Client: A phenylalanine on one of the target's helices is ringed by binder side chains. What are we looking at?

The target sequence is: MTFTILPAVDVVNGQAVRLDQGEAGTEKSYGTPLESALRWQEQGAEWLHFVDLDAAFNRGSNHELMAEITRQLDIKVELTGGIRDDASLERALATGATRVNIGTAALEKPEWIADVIRRHGEKIAVDIAVRLENGEWRTKGNGWVSDGGDLWEVLERLDSQGCSRFVVTDVSKDGTLTGPNVDLLRDVAAATDAPIVASGGISTLEDVLGLAKYQDEGIDSVIIGKALYEHRFTLAEALEAVEKLG

The starting binder is: SIYEKVDPDSSIEEIEEVLRNEFTVEEIEDFFNGNGFSLSMFDPKDEAQVEILIELVASMIKQGYR

Structure prediction before any mutation:
Amino acid sequence: MTFTILPAVDVVNGQAVRLDQGEAGTEKSYGTPLESALRWQEQGAEWLHFVDLDAAFNRGSNHELMAEITRQLDIKVELTGGIRDDASLERALATGATRVNIGTAALEKPEWIADVIRRHGEKIAVDIAVRLENGEWRTKGNGWVSDGGDLWEVLERLDSQGCSRFVVTDVSKDGTLTGPNVDLLRDVAAATDAPIVASGGISTLEDVLGLAKYQDEGIDSVIIGKALYEHRFTLAEALEAVEKLG
Amino acid sequence: SIYEKVDPDSSIEEIEEVLRNEFTVEEIEDFFNGNGFSLSMFDPKDEAQVEILIELVASMIKQGYR
């Protein structure tokens, strides 16, 4: 039984986001998306969380680049960004990603997501962003233009449709470094037999271990971005710590 | 509050200019995060990355994110 850590690579305009542009000694280069992905693989990652931000915001797509990178990796890829219909789903799966995350479209198109889950099974995860509003957890879709509904009703529906995995992000923290919302994640895990991917809020190694101790409740993985790039801890340290816990 | 200064019907370039001139990086990032996104590799002191964030948020505004 293994708690999975998914380092994130966000792609904009064919580049990994967070570019050091100088070669002076005080600046760092994170390089191309390929260089970032290979660095995580080198440090022992078994999964990459791969994000096409251009596709997510209708600014074009990086799918050909991301497909080429995925073919060069020996690790599994979870791909997110811009999956909203059968055409974009087919393109995402054709990259060679092991799993794809569907966000807003899963909330807005309940009959479509049910059909997608039926056709593709474990290759599909639903990405649910939530915010606490007036004492209720509300799912958030495209631009707050459409409230995706009450978290617990959305979760029950998707679970009954056979959704095999949920990615859950509490967005009410405004990006503060307060750690993940462990109580929410445990409540979600209790409401479904599907495993939960924690997303957002990781700041310290203790945050990672704090999630991993609830693996038997269904929180089996975590996406980590900012903390790794700010060098709060290394991926190798996190992987070792989680391995020793288990 | 971003919509008190930003007209979503204006051009994307006009929206970017308003974001750049009328809001702090923190306020722009808060809008991005408040809509369920985060930049895992964001450095608010890097001018090129701030411009990328501005571009993304302007695109979000054109698409009706609030």

Consultant: That is Phe57 of 1-(5-phosphoribosyl)-5-[(5-phosphoribosylamino)methylideneamino] imidazole-4-carboxamide isomerase from Corynebacterium efficiens. The 66-residue minibinder surrounds it with Phe32, Phe37, Leu56, Met60, Gln63 and Tyr65. All structures and outcomes here are computed, not measured, and come from comparing predicted interfaces. Each trial is made on and judged against the reference, the best design so far.

Client: What happens with Glu55 to Trp, Gln63 to Met and Arg66 to Ile in the binder?

Consultant: Predicted affinity decreases sharply. In the reference, Glu55 forms a salt bridge with target Arg59, Gln63 hydrogen-bonds to target Asn58 and the Phe57 backbone, and Arg66 meets target Gly143 and Trp144. The variant cannot be placed reliably, and this trial alone cannot divide the blame.

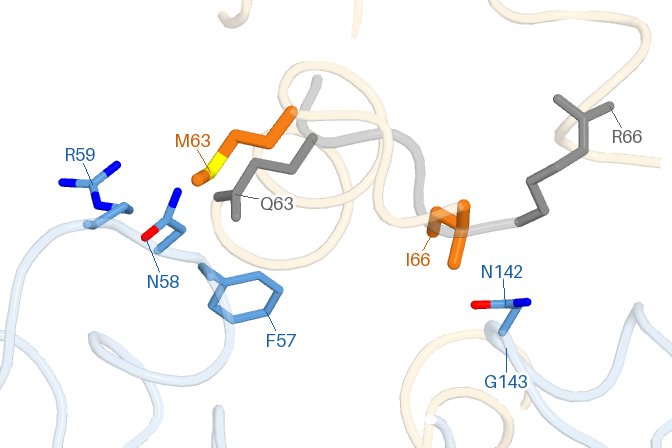
Gln63 to Met and Arg66 to Ile near target Phe57, Asn58 and Gly143, with old side chains gray, new ones orange and target residues blue. Only one of the repeated predictions is pictured each time, with dashes for its possible hydrogen bonds; only those that persist from model to model count as bonds in the text.

Client: And Ser40 to Val, Met41 to Tyr and Tyr65 to Gly?

Consultant: Predicted binding is about the same. All are loop positions, and the pose shifts. Val40 loses serine's side-chain hydrogen bond to target Asp10 but adds a backbone bond to Lys226. Tyr41 keeps methionine's contact with target Arg18 and Tyr229, while Gly65 has no lasting partner. Gains may offset losses.

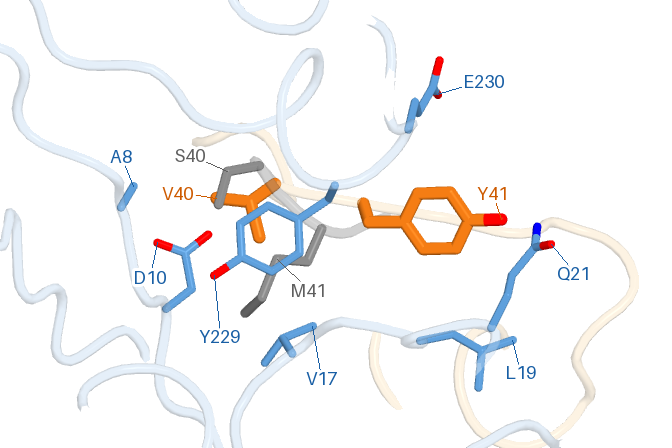
Ser40 to Val and Met41 to Tyr near target Asp10, Leu19 and Tyr229.

Client: What about Gly34 to Asp, Met60 to Leu and Tyr65 to Pro?

Consultant: Computed binding hardly moves, though the binder shifts. Position 34, in its second helix, loses a backbone hydrogen bond to target Arg131, and Pro65 makes no steady contact. Leu60, in the third helix, rests against target Phe57 as methionine does, preserving that nonpolar contact.

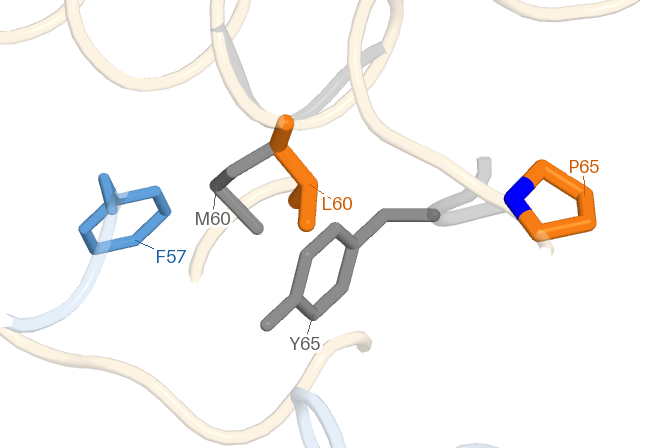
Tyr65 to Pro and Met60 to Leu beside target Phe57, with the old binder overlaid on the new pose.

Client: What does Tyr65 to Leu do alone?

Consultant: It leaves predicted affinity essentially unchanged. Tyrosine touches target Phe57, Asn142 and Gly143 and hydrogen-bonds to Asn142, whereas leucine keeps only Phe57. The pose adjusts, bringing binder Tyr3 and Phe31 against target Trp144, which may compensate.

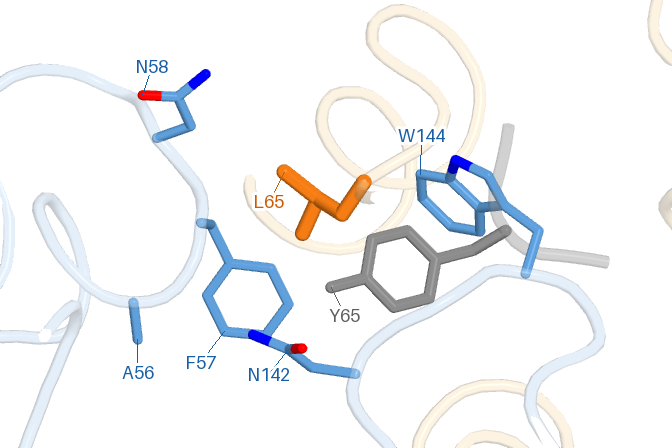
Tyr65 to Leu near target Phe57, Asn142 and Trp144.

Client: And Tyr65 to Val?

Consultant: The replacement is computed to be roughly neutral. In a shifted pose, the smaller valine lies against target Gly143 and Trp144, giving up Phe57 and the hydrogen bond to Asn142.

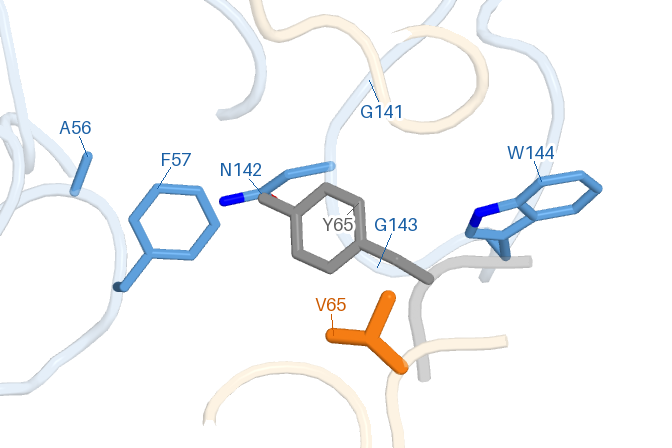
Tyr65 to Val near target Phe57, Gly143 and Trp144.

Client: How does Ser40 to Val fare by itself?

Consultant: Predicted binding is weaker. Valine retains the backbone hydrogen bond to target Asp10 and the packing against Gly225 and Tyr229, but has no hydroxyl to offer the aspartate. Losing that bond probably matters, and the accompanying replacements may mask the cost in the earlier combination.

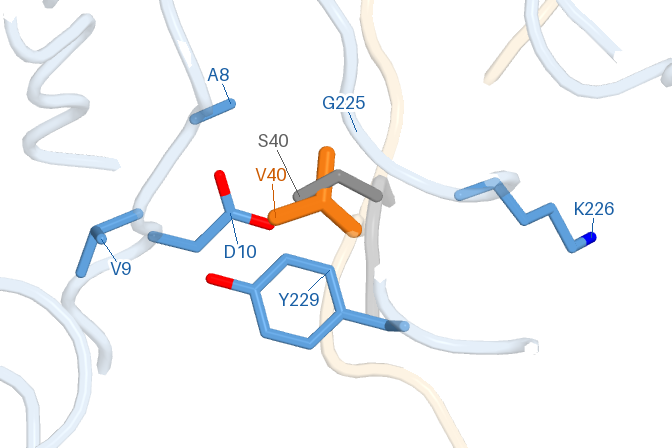
Ser40 to Val among target Asp10, Gly225 and Tyr229.

Client: What of Asn33 to Trp, Gln63 to Trp and Tyr65 to Thr?

Consultant: Computed binding stays about level. Asn33, in the second helix, only grazes the target, while Trp33 lies against target Leu19, Gly225, Lys226 and Tyr229 in a shifted pose. Trp63 loses glutamine's hydrogen bonds, and Thr65 keeps contact with target Phe57. Their separate effects cannot be untangled.

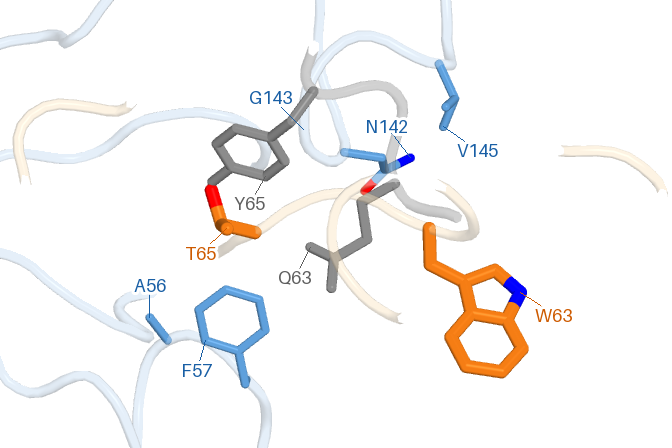
Tyr65 to Thr and Gln63 to Trp near target Phe57, Asn142 and Val145.

Client: What follows from Arg66 to Val?

Consultant: There is little change in predicted affinity. The binder's terminal arginine makes a backbone hydrogen bond with target Gly143 and leans on Trp144. Valine holds neither contact, suggesting that they contribute little.

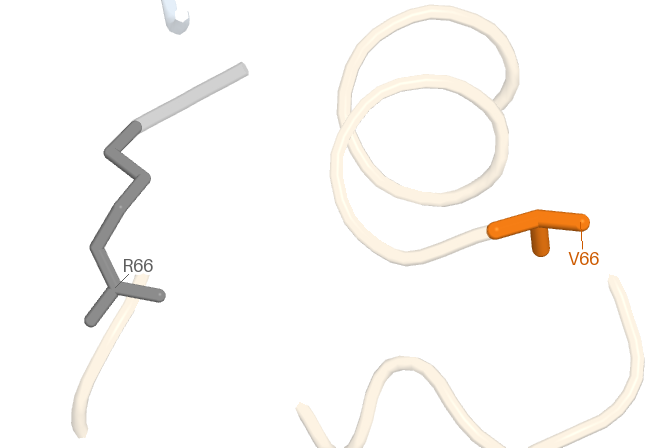
Arg66 to Val, with no target residue close enough to be drawn.

Client: And Arg66 to Trp?

Consultant: Predicted binding is much the same. Tryptophan rests on target Gly143 and Val145 without arginine's backbone bond, so a large ring brings no evident net benefit at this end.

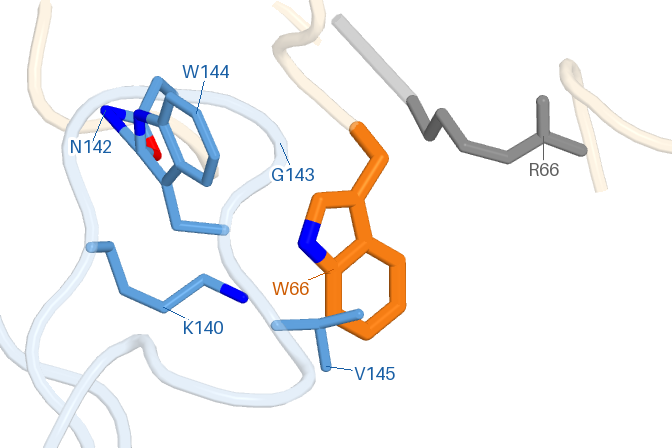
Arg66 to Trp near target Gly143, Trp144 and Val145.

Client: What does Asn33 to Phe give?

Consultant: Computed binding goes down. Asparagine sits lightly against target Val171, Asp174 and Gly175, and the variant has no dependable pose to explain the loss. Bulk alone is a doubtful reason, since tryptophan is tolerated here alongside other replacements.

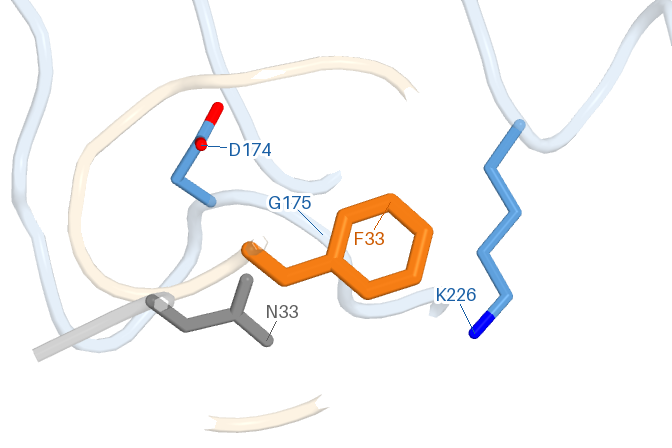
Asn33 to Phe near target Asp174, Gly175 and Lys226.

Client: And Asn33 to Asp?

Consultant: This is computed to be unfavorable. Aspartate gains a salt bridge with target Lys226 and touches Gly175, so its own contacts do not explain the result. Repulsion from nearby target Asp174 is one possibility.

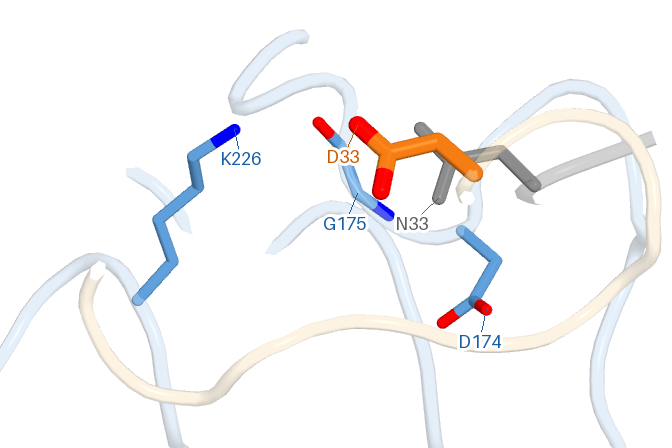
Asn33 to Asp beside target Asp174, Gly175 and Lys226.

Client: How about Tyr65 to Asn?

Consultant: Predicted affinity holds about steady. Asparagine gives up tyrosine's contacts and merely brushes target Trp144, which binder Tyr3 and Phe31 now engage in place of Asn35.

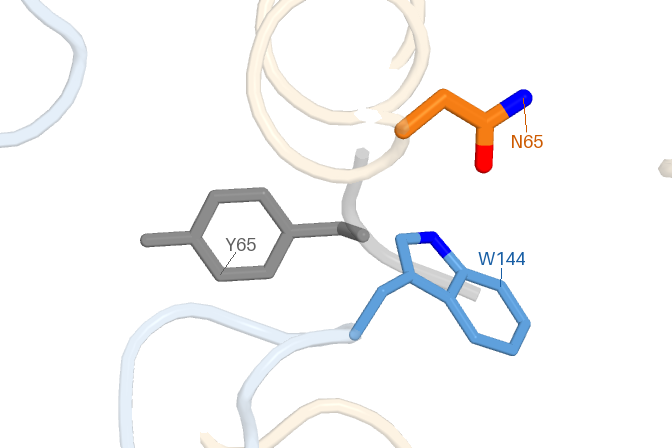
Tyr65 to Asn near target Trp144, with the old binder overlaid on the new pose.

Client: What if the side chain goes altogether, with Tyr65 to Gly?

Consultant: Computed binding is again about level. Glycine has no stable target contact. With leucine, valine and asparagine also tolerated, tyrosine's contacts look dispensable. The starting design remains the reference.

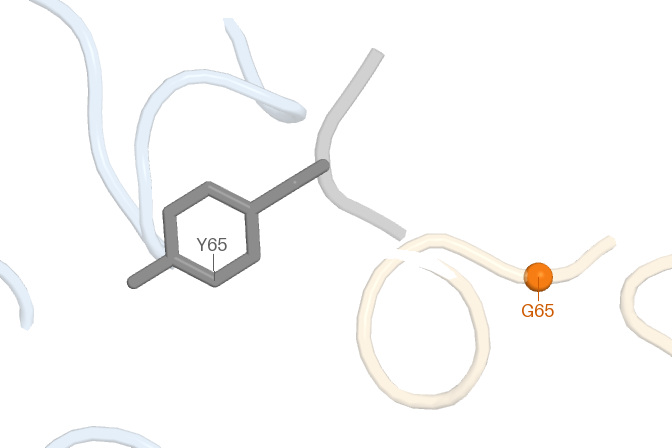
Tyr65 to Gly, with no target residue near enough to show.

Client: What does Glu55 to Trp do alone?

Consultant: Predicted affinity decreases. Tryptophan on the third helix cannot replace glutamate's salt bridge to target Arg59, and no reliable pose emerges. Lost charge or added bulk could be responsible, and this replacement probably accounts for part of the first trial's loss.

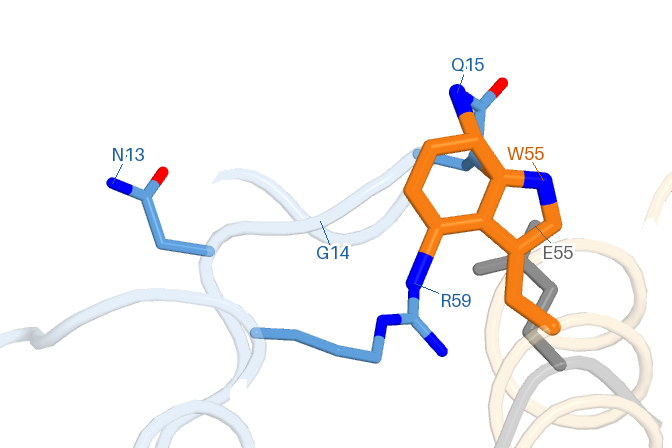
Glu55 to Trp near target Asn13, Gln15 and Arg59.

Client: And Ser59 to Ala, one helical turn along?

Consultant: Predicted binding is stronger, and this design becomes the reference. Both side chains sit against target Arg59, so no new contact explains the gain. Serine's hydroxyl makes no hydrogen bond to the target, and alanine may help by favoring the helix and being easier to bury.

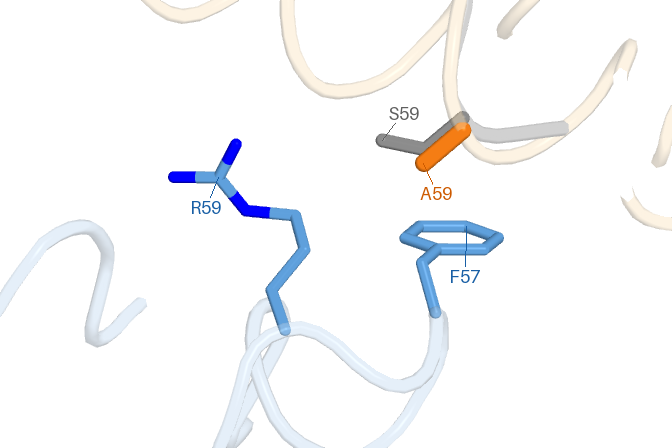
Ser59 to Ala beside target Phe57 and Arg59.

Client: What comes of Phe23 to Leu, Glu47 to Lys and Gln63 to Glu?

Consultant: Computed binding goes up, and all three join Ala59 in the reference. Loop position 23 and third-helix position 47 have no steady target contact before or after. Glu63 still lies against target Phe57, but exchanges a hydrogen bond to that residue's backbone for one to Asn58. That could help, though no trial isolates it.

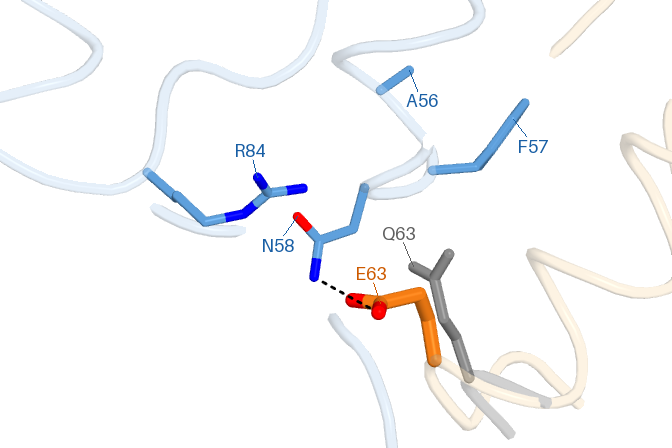
Gln63 to Glu near target Phe57, Asn58 and Arg84.

Client: What about Gly36 to Tyr?

Consultant: Predicted binding is far weaker, so glycine stays. This loop residue skims target Ala129, Val171 and Asp174, whereas tyrosine lies against Ala56 and Phe57. The pose shifts, breaking binder Glu29's salt bridge to target Lys226 and binder Gly34's hydrogen bond to target Arg131. The loop may need glycine's small size or flexibility.

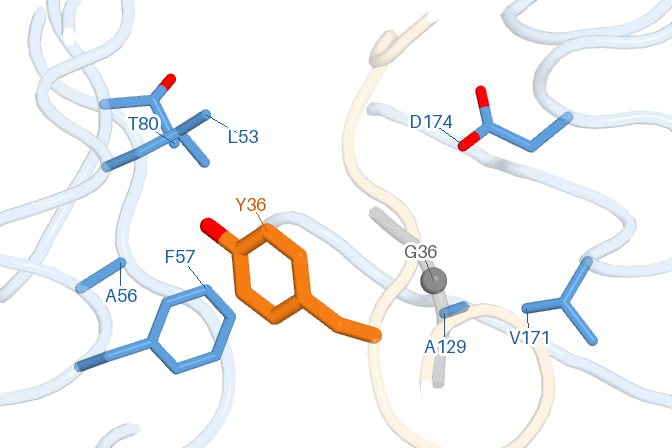
Gly36 to Tyr among target Ala56, Phe57, Ala129 and Asp174.

Client: How does Gln49 to Leu turn out?

Consultant: Predicted affinity increases slightly, and the reference takes on Leu49. This third-helix position trades contact with target Arg18 for Tyr30, whose aromatic ring plausibly suits a nonpolar neighbor.

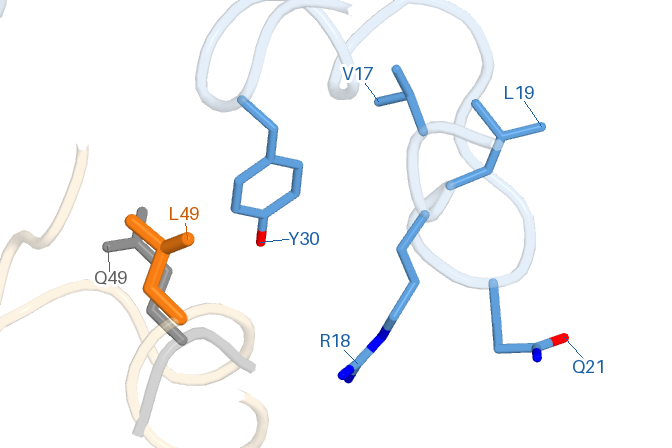
Gln49 to Leu near target Arg18 and Tyr30.

Client: And next door, Ala48 to Glu?

Consultant: It is computed to be slightly favorable and is kept. Alanine has no steady target contact, while glutamate just reaches target Arg18. A loose attraction between opposite charges may contribute, though no salt bridge appears.

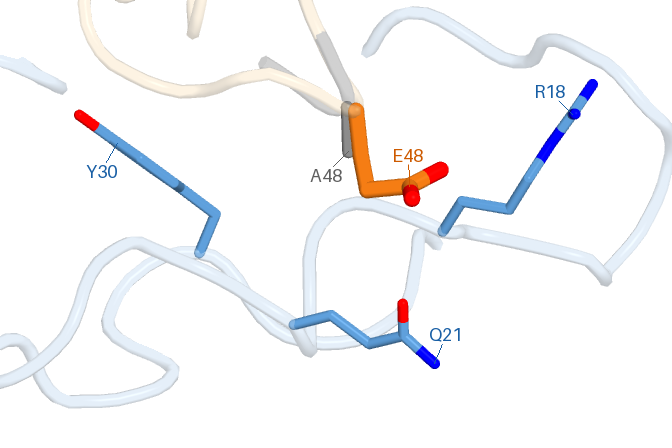
Ala48 to Glu near target Arg18, Gln21 and Tyr30.

Client: Which design comes out best overall?

Consultant: The one combining Phe23 to Leu, Glu47 to Lys, Ala48 to Glu, Gln49 to Leu, Ser59 to Ala and Gln63 to Glu. Its predicted binding is far stronger than the starting design's, and its interface is modelled with confidence.

Its sequence is: SIYEKVDPDSSIEEIEEVLRNELTVEEIEDFFNGNGFSLSMFDPKDKELVEILIELVAAMIKEGYR

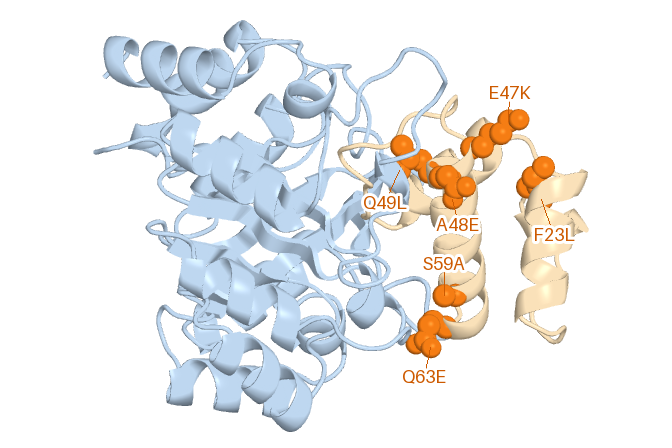
The whole final complex, with the target pale blue, the binder pale orange and side chains that differ from the start as orange spheres.

Client: So what does this target want from a binder?

Consultant: The predictions favor a largely nonpolar collar around target Phe57, supplied by binder Phe32, Phe37, Leu56 and Met60, although that rests on contacts more than on individual replacements. At its edge, Glu63 hydrogen-bonds to target Asn58. Beside target Arg59, they favor an acidic side chain at binder position 55 and alanine over serine at 59.

Elsewhere they favor Ser40's hydroxyl for target Asp10 and glycine at 36, in a pose that pairs binder Glu29 with target Lys226 and binder Gly34 with target Arg131. Binder Asn33 is worth keeping, and ends up hydrogen-bonded to the backbone of target Asp174. Leucine at 49 and glutamate at 48 add small predicted gains, while positions 65 and 66 tolerate varied side chains without benefit. As single replacements, the predictions argue against phenylalanine or aspartate at 33, valine at 40, tryptophan at 55 and, above all, tyrosine at 36.